# Mutating a minibinder against a Verrucomicrobiae pilus assembly protein

The target is a pilus assembly protein from Verrucomicrobiae.

Target sequence: MKHAVLLDTGPLVALLDRRDQWHAWAKDAAKQVRLPWLTTEAILTEACFLLASHSDALKQIEAYASRGAFQLLPLTADALRTALSIMRKYADVPMSFADASLVLNSELQPQASIFTLDSDFSIYRRQDGTPLQLLAPFAA

Starting binder sequence: QKTEEELEKQFVDALSDELKEQYKKVKNNDDIGVYFYMDEDGYLIVWIINFEKESEDALQSLRLDPGKIAENPDEIKSALEKVQ

Predicted starting complex, target first:
Amino acid sequence: MKHAVLLDTGPLVALLDRRDQWHAWAKDAAKQVRLPWLTTEAILTEACFLLASHSDALKQIEAYASRGAFQLLPLTADALRTALSIMRKYADVPMSFADASLVLNSELQPQASIFTLDSDFSIYRRQDGTPLQLLAPFAA
Amino acid sequence: QKTEEELEKQFVDALSDELKEQYKKVKNNDDIGVYFYMDEDGYLIVWIINFEKESEDALQSLRLDPGKIAENPDEIKSALEKVQ
């Protein structure tokens, strides 16, 4: 049975760039998860920047968005404050705002795994101190 | 509320034998993801994504009345053919 994911930049880029070393892994993992993919504007900002010279990839992001494959989780004032608090907690790792946007939403979407290639997600914790639930090549 | 597996079964059970065979080829293709979802209006959404295809046909979507799936054989056939 497929379950929900919070989509990180890495797997999205890997899916849309067939030359990415993680393309095959990301493809196989994407088949195992439920649509729509939960994500944030911060993640899409990073992905669009990394794919800026790949017009086919940007067209695919547009197609995914227009057909409802992404569910964008809102950046409220409370979410922003929480994200910045998390970033301060992990300043020495460090943590990007995009990463923090997923970590804060993992509390609101407890059934969702964070779909990522970034091993730093193994360091971050939920508010109760437990490990994040991950879909990642290093978390098997 | 129906699971994705229950939605897939409902979709497949409504297909002709020909379309069942075409669906099986798509479902078993390692390059293709198939996804089932109900939208807020109660329509069955079928997303079919070929992660290796460089064409606009690589993403196919169907929006079907779940009680009338069998009434859309040409649309379903086209999506299954184009995505490959």

Every structure and binding outcome here is a computed prediction, and none has been measured.

## Tyr37 to Arg, Trp47 to Thr, Glu56 to Pro

With tyrosine 37 to arginine, tryptophan 47 to threonine and glutamate 56 to proline, the binder's predicted hold on the target tightens greatly. The smaller Thr47 still rests on target Leu35 but gives up target Arg67, while Arg37 only grazes the target, as the tyrosine did. Pro56 settles against target Asp56 and Lys59, where the glutamate made no lasting contact, so it may help by removing a negative charge near an aspartate and stiffening its loop. No mutation can be credited alone, and all three enter the parent sequence, the design on which the next mutant is built.

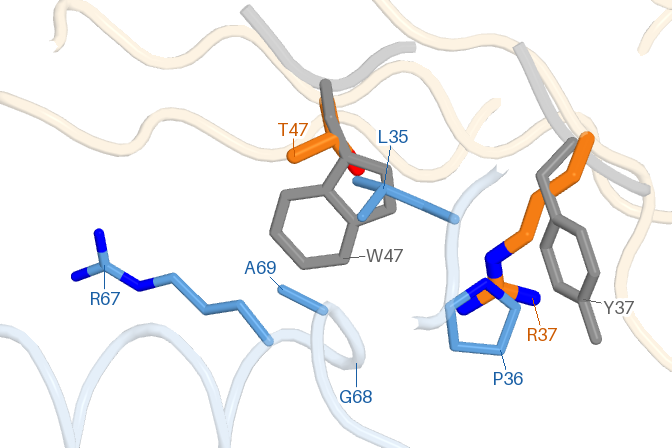
Binder tryptophan 47 to threonine and tyrosine 37 to arginine near target Leu35, Pro36, Arg67 and Gly68, with old side chains gray, new ones orange and target residues blue. In every panel, a dashed line is a polar contact in that particular model; the text follows the consensus of the predictions, so the two can differ.

## Ile32 to Lys, Tyr35 to Leu, Glu54 to Gln

Following isoleucine 32 to lysine, tyrosine 35 to leucine and glutamate 54 to glutamine, the binder is predicted to bind much more weakly. Leucine at strand position 35 still meets target Leu35, but has no hydroxyl to hydrogen-bond with the backbone of target Ala30. Neutral Gln54 loses the salt bridge to target Arg18, and Lys32, like the isoleucine, hardly reaches target Lys31. The lost polar bonds are the likeliest cause, and the parent sequence stays.

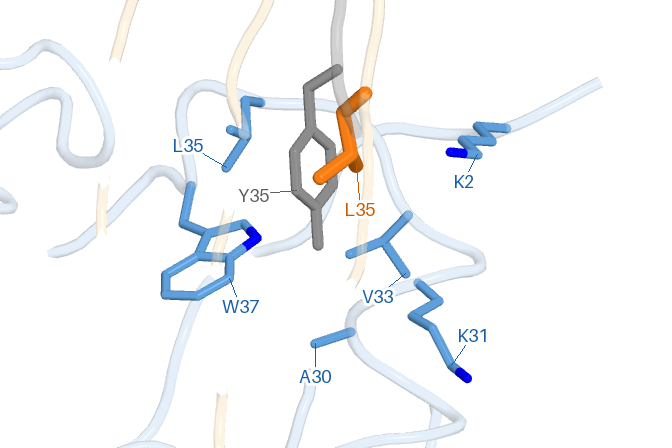
Binder tyrosine 35 to leucine beside target Lys2, Ala30 and Leu35.

## Arg37 to Leu, Leu44 to Ile, Glu54 to Ile

The mutant with arginine 37 to leucine, leucine 44 to isoleucine and glutamate 54 to isoleucine should bind less avidly than the parent sequence, and is set aside. Binder position 37 remains peripheral, and position 44 has no steady contact either way. In the loop, Ile54 lies against target Arg18 and Asp56 but cannot pair with the arginine's charge, which suggests that packing is a poor substitute for the salt bridge.

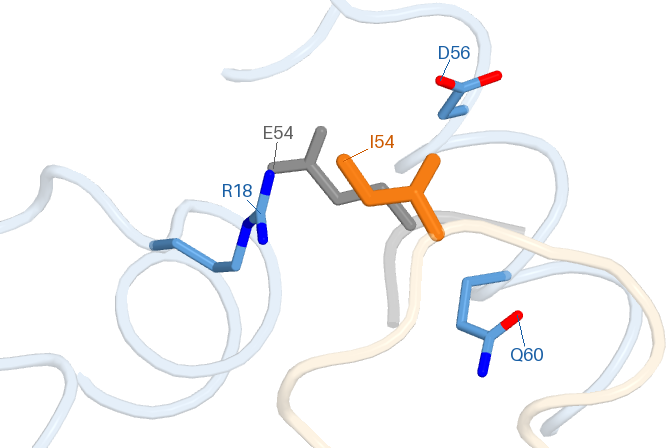
Binder glutamate 54 to isoleucine near target Arg18, Asp56 and Gln60.

## Asp31 to Asn, Ile49 to Val, Glu54 to Asp

Together, aspartate 31 to asparagine, isoleucine 49 to valine and glutamate 54 to aspartate are a predicted loss for binding. Binder Asn31 offers target Lys27 a hydrogen bond in place of a salt bridge, and the shorter Val49 only brushes target Tyr64. Asp54 keeps the salt bridge to target Arg18 but no longer packs against it. Each conservative swap gives up some charge or reach, and none is kept.

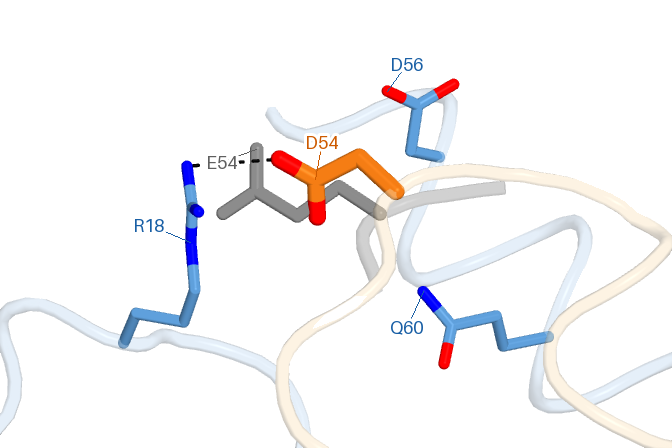
Binder glutamate 54 to aspartate near target Arg18, Asp56 and Gln60.

## Glu4 to Ser, Tyr35 to Trp, Phe51 to Tyr

With glutamate 4 to serine, tyrosine 35 to tryptophan and phenylalanine 51 to tyrosine, the modelled grip loosens sharply. The binder's first helix loses its salt bridge to target Lys2, and Trp35 hydrogen-bonds to the backbone of target Val33 instead of Ala30. Binder Tyr51 holds on to target Leu15 and Lys27 but slips off Ala30 and Trp37, perhaps because a hydroxyl fits badly in this largely nonpolar patch. The parent sequence stands.

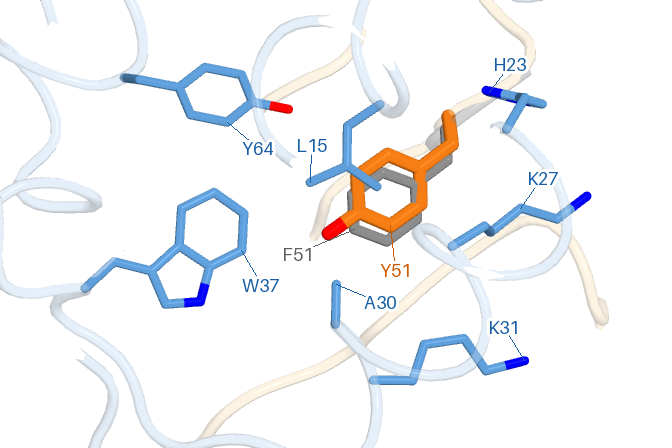
Binder phenylalanine 51 to tyrosine among target Leu15, Lys27, Ala30 and Trp37.

## Ile48 to Phe, Leu59 to Ile, Ser61 to Thr

Following isoleucine 48 to phenylalanine, leucine 59 to isoleucine and serine 61 to threonine, the binder is predicted to bind more strongly. On its third strand, Ile59 adds target Ala63 to the leucine's contacts with Tyr64 and Arg67. Thr61 leans on target Arg67, as the serine did, and also hydrogen-bonds to its backbone. Both new residues branch at the beta carbon, which favors strands and may steady this one.

Binder Phe48, like the isoleucine, makes no steady target contact. Elsewhere, binder Arg37 now packs against target Leu35 and bonds to the Gly68 backbone, and binder Ile49 reaches target Trp37. This mutant becomes the parent sequence.

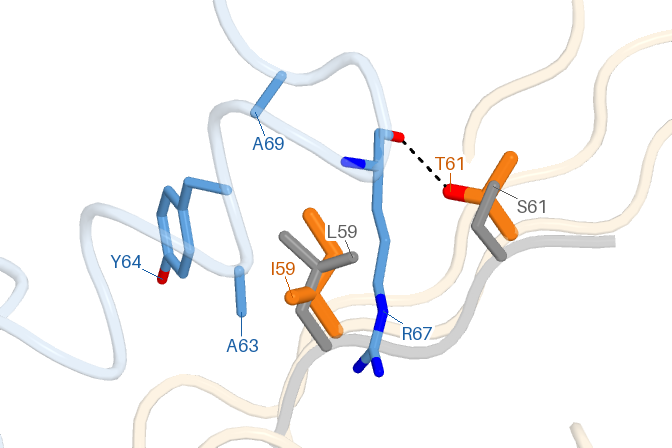
Binder leucine 59 to isoleucine and serine 61 to threonine beside target Ala63, Tyr64 and Arg67.

## Ile32 to Glu, Val34 to Tyr, Ser55 to Leu

The mutant with isoleucine 32 to glutamate, valine 34 to tyrosine and serine 55 to leucine should bind far less avidly than the parent sequence, and is dropped. In the parent, Val34 makes a backbone hydrogen bond to target Lys2, while Ile32 and Ser55 skim target Lys31 and Gln60, respectively. The mutant cannot be placed reliably on the target, so contacts cannot explain the result.

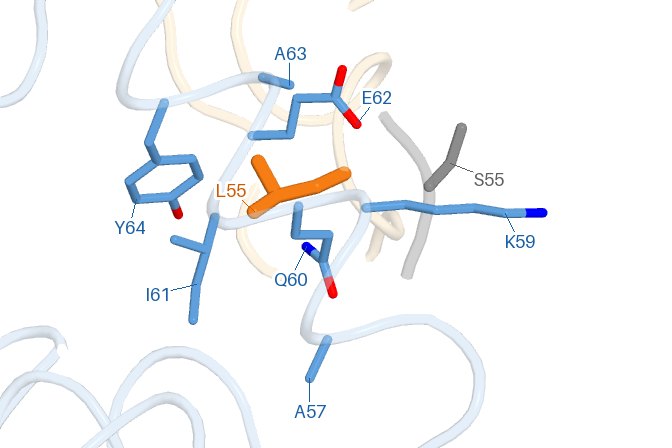
Binder serine 55 to leucine, overlaid on the parent's pose, near target Lys59, Gln60, Ala63 and Tyr64.

## Glu52 to Gln, Asp57 to Glu, Ile59 to Thr

Glutamate 52 to glutamine, aspartate 57 to glutamate and isoleucine 59 to threonine add up to a predicted loss for binding. In the parent's loop, Glu52 engages target Arg18 and His23 and forms a salt bridge with Lys27; glutamine keeps only a hydrogen bond to His23. Binder position 57 contributes little either way. Thr59 stays on target Arg67 but leaves Ala63 and Tyr64, suggesting that a strand-forming residue needs nonpolar bulk here too. The parent sequence is retained.

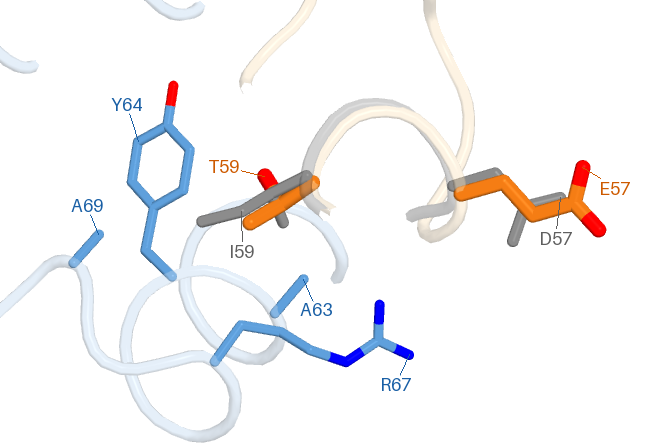
Binder isoleucine 59 to threonine and aspartate 57 to glutamate near target Ala63, Tyr64 and Arg67.

## Glu52 to Ser, Asp57 to Gln, Ile59 to Val

With glutamate 52 to serine, aspartate 57 to glutamine and isoleucine 59 to valine, the predicted hold loosens. Short, neutral Ser52 retains just the backbone hydrogen bond to target Arg18, and Gln57 remains at the fringe. Val59 preserves packing on target Tyr64 and Arg67 but, being a carbon smaller, misses Ala63. Either shortened side chain could be responsible, and the mutant goes no further.

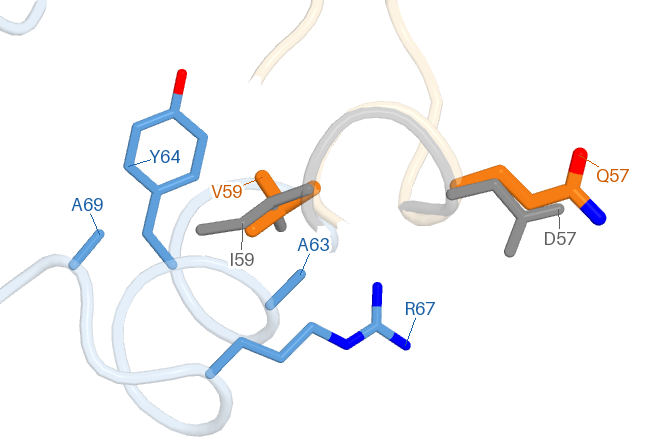
Binder isoleucine 59 to valine and aspartate 57 to glutamine near target Ala63, Tyr64 and Arg67.

## Gly33 to Glu, Glu52 to Ile, Ser55 to Gly

Following glycine 33 to glutamate, glutamate 52 to isoleucine and serine 55 to glycine, the binder is expected to bind more weakly. Its Glu33 gains a salt bridge to target Lys2 and packs against Lys31, but Ile52 abandons target His23 and Lys27. Gly55 remains marginal and may make the loop floppier. The new charge pair apparently cannot cover these costs, so the parent sequence stays.

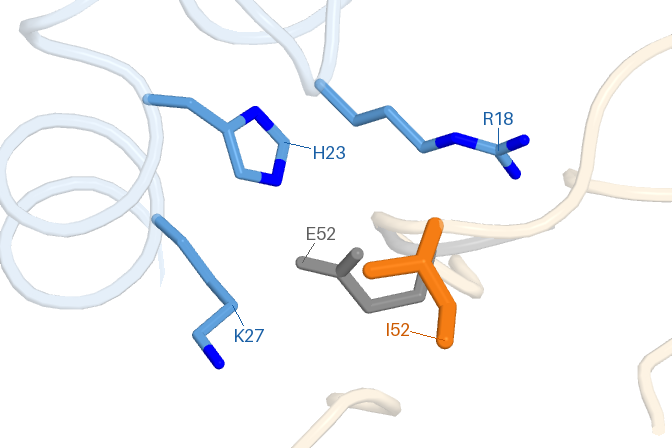
Binder glutamate 52 to isoleucine beside target Arg18, His23 and Lys27.

## Thr3 to Ser, Phe51 to His, Glu54 to Met

The mutant with threonine 3 to serine, phenylalanine 51 to histidine and glutamate 54 to methionine should bind less avidly than the parent sequence, and is not kept. Ser3 loses only a glancing touch on target Met1. More likely to matter, the smaller, more polar ring of His51 keeps target Leu15 and Lys27 but loses Ala30, Lys31, Trp37 and a backbone hydrogen bond to His23. Met54 lies along target Arg18 without a salt bridge.

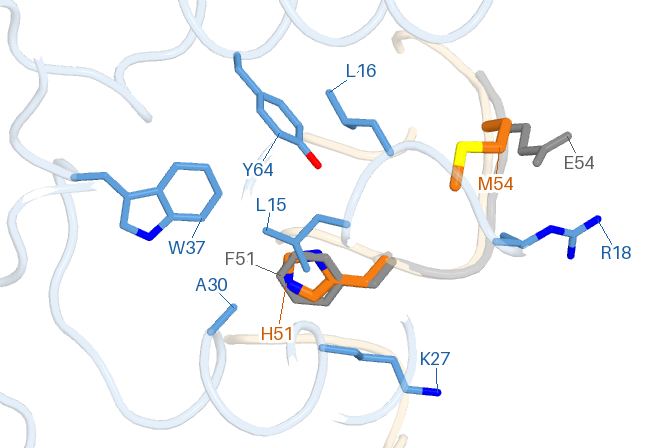
Binder phenylalanine 51 to histidine and glutamate 54 to methionine near target Leu15, Arg18, Lys27, Ala30 and Trp37.

## Val34 to Glu, Arg37 to Phe, Glu52 to Asp

Combining valine 34 to glutamate, arginine 37 to phenylalanine and glutamate 52 to aspartate is a computed loss for binding. Binder Glu34 keeps the bond to target Lys2, which runs through its backbone. Phe37 covers target Leu35 but cannot reproduce arginine's hydrogen bond to the Gly68 backbone. Asp52 still bonds to target His23 and Lys27, yet loses its packing on His23 and its hold on Arg18, hinting that length matters alongside charge. The parent sequence is unchanged.

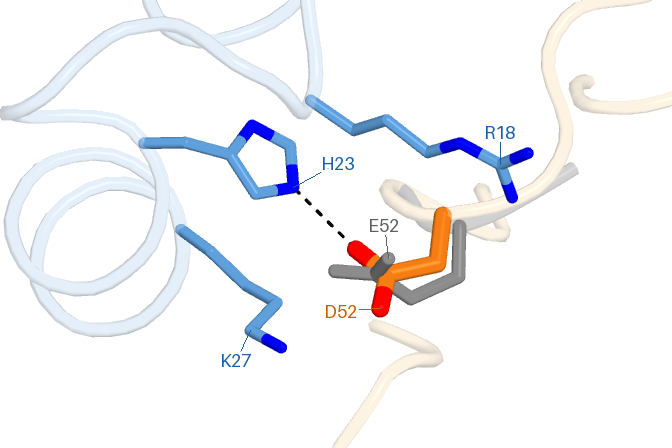
Binder glutamate 52 to aspartate beside target Arg18, His23 and Lys27.

## Glu52 to Asp, Ile59 to Leu, Thr61 to Val

With glutamate 52 to aspartate, isoleucine 59 to leucine and threonine 61 to valine, the modelled hold slackens. This time Asp52 packs on target Arg18, though without the backbone bond. Leu59 keeps the isoleucine's packing, and Val61 matches threonine's shape without its hydroxyl, but both lose hydrogen bonds to target Arg67, as does binder Pro56. Packing alone seems insufficient along this strand, and the mutant is discarded.

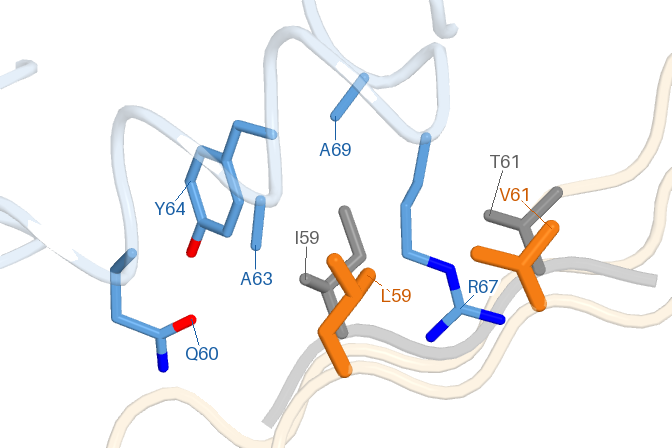
Binder isoleucine 59 to leucine and threonine 61 to valine beside target Ala63, Tyr64 and Arg67.

## Asp30 to Ser, Ile49 to Phe, Ile59 to Leu

Following aspartate 30 to serine, isoleucine 49 to phenylalanine and isoleucine 59 to leucine, predicted binding is much weaker. Binder Ser30 keeps the backbone bond to target Lys31, and Phe49 meets target Trp37 and Tyr64 as the isoleucine did. Leu59 loses target Ala63, while binder Arg37 and Lys53 lose their bonds to target Gly68 and Gln60. The bulkier ring may nudge the binder out of position, though the contacts hardly account for so large a drop. The parent sequence stays.

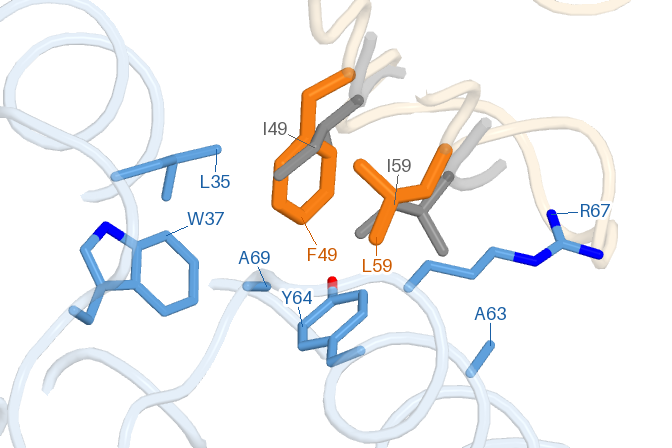
Binder isoleucine 59 to leucine and isoleucine 49 to phenylalanine near target Trp37, Ala63, Tyr64 and Arg67.

## Glu4 to Lys, Ile32 to Leu, Phe51 to Leu

The mutant with glutamate 4 to lysine, isoleucine 32 to leucine and phenylalanine 51 to leucine should bind less avidly than the parent sequence, and is passed over. Binder Lys4 puts a positive charge beside target Lys2, replacing attraction with likely repulsion, while Leu32 stays peripheral. Leu51 is nonpolar but loses target Leu15, Ala30 and Trp37, probably because it fills less space than the ring.

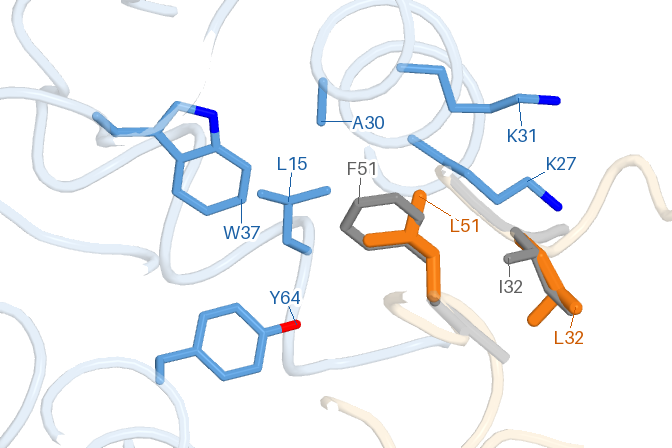
Binder phenylalanine 51 to leucine and isoleucine 32 to leucine near target Leu15, Lys27, Ala30, Lys31 and Trp37.

## Asp31 to Gln, Tyr35 to Trp, Phe51 to Trp

Aspartate 31 to glutamine, tyrosine 35 to tryptophan and phenylalanine 51 to tryptophan amount to a predicted loss for binding. Gln31 reduces the salt bridge with target Lys27 to a hydrogen bond, and Trp35 again trades the backbone of target Ala30 for that of Val33. Trp51 gains a hydrogen bond to target Tyr64 but loses its bond to His23, and both it and binder Ile49 come off target Trp37. The larger rings seem to rearrange the fit without improving it, and the parent sequence stands.

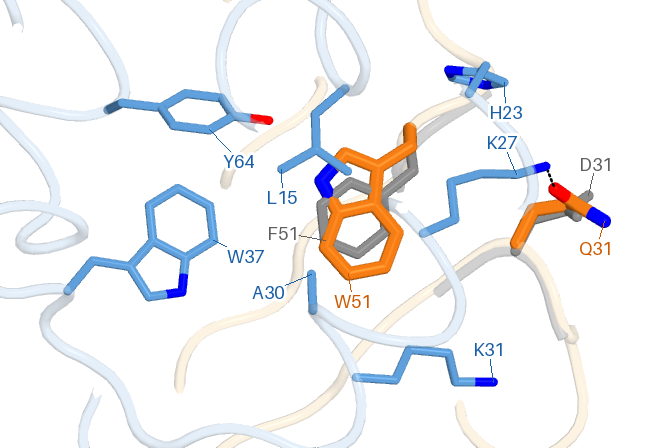
Binder phenylalanine 51 to tryptophan and aspartate 31 to glutamine near target Leu15, His23, Lys27, Trp37 and Tyr64.

## What this target wants from a binder

The best design carries tyrosine 37 to arginine, tryptophan 47 to threonine, isoleucine 48 to phenylalanine, glutamate 56 to proline, leucine 59 to isoleucine and serine 61 to threonine. Its interface is modelled with confidence, and it is predicted to bind far better than the starting binder.

Final binder sequence: QKTEEELEKQFVDALSDELKEQYKKVKNNDDIGVYFRMDEDGYLIVTFINFEKESPDAIQTLRLDPGKIAENPDEIKSALEKVQ

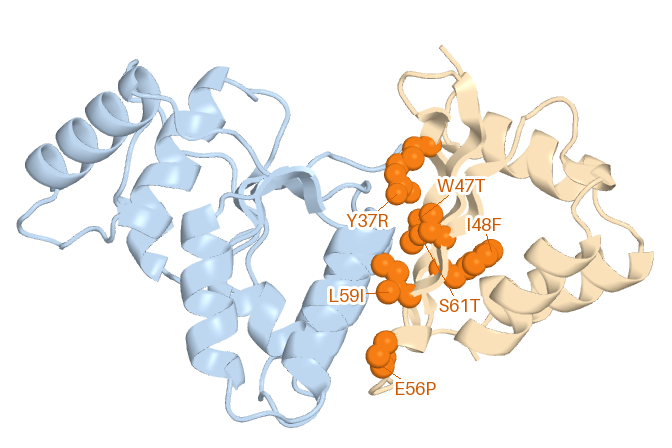
The whole final complex, with the target pale blue, the binder pale orange and side chains that differ from the start as orange spheres.

Because mutations always came in groups, each preference is an inference. The predictions favor a closely fitted nonpolar center, with binder Phe51 against target Leu15, Ala30 and Trp37, and binder Ile49 against target Trp37 and Tyr64. Mutants with larger or smaller residues at either position all fare worse.

Around that center, the predictions favor acids facing the target's basic residues: binder Glu4 at target Lys2, Asp31 and Glu52 at target Lys27, and Glu54 at target Arg18. Glutamate's length appears useful at binder positions 52 and 54, where it packs as well as pairs charges.

They also favor side chains that hydrogen-bond to the target's backbone, with binder Tyr35 reaching Ala30, Arg37 reaching Gly68 and Thr61 reaching Arg67. Binder Ile59 supplies beta-branched bulk against target Ala63, Tyr64 and Arg67, supported by proline at position 56 and a small threonine at 47.

On these predictions, the things to avoid are neutralizing, reversing or shortening those acids, resizing the nonpolar center, and giving up a hydrogen bond for packing alone.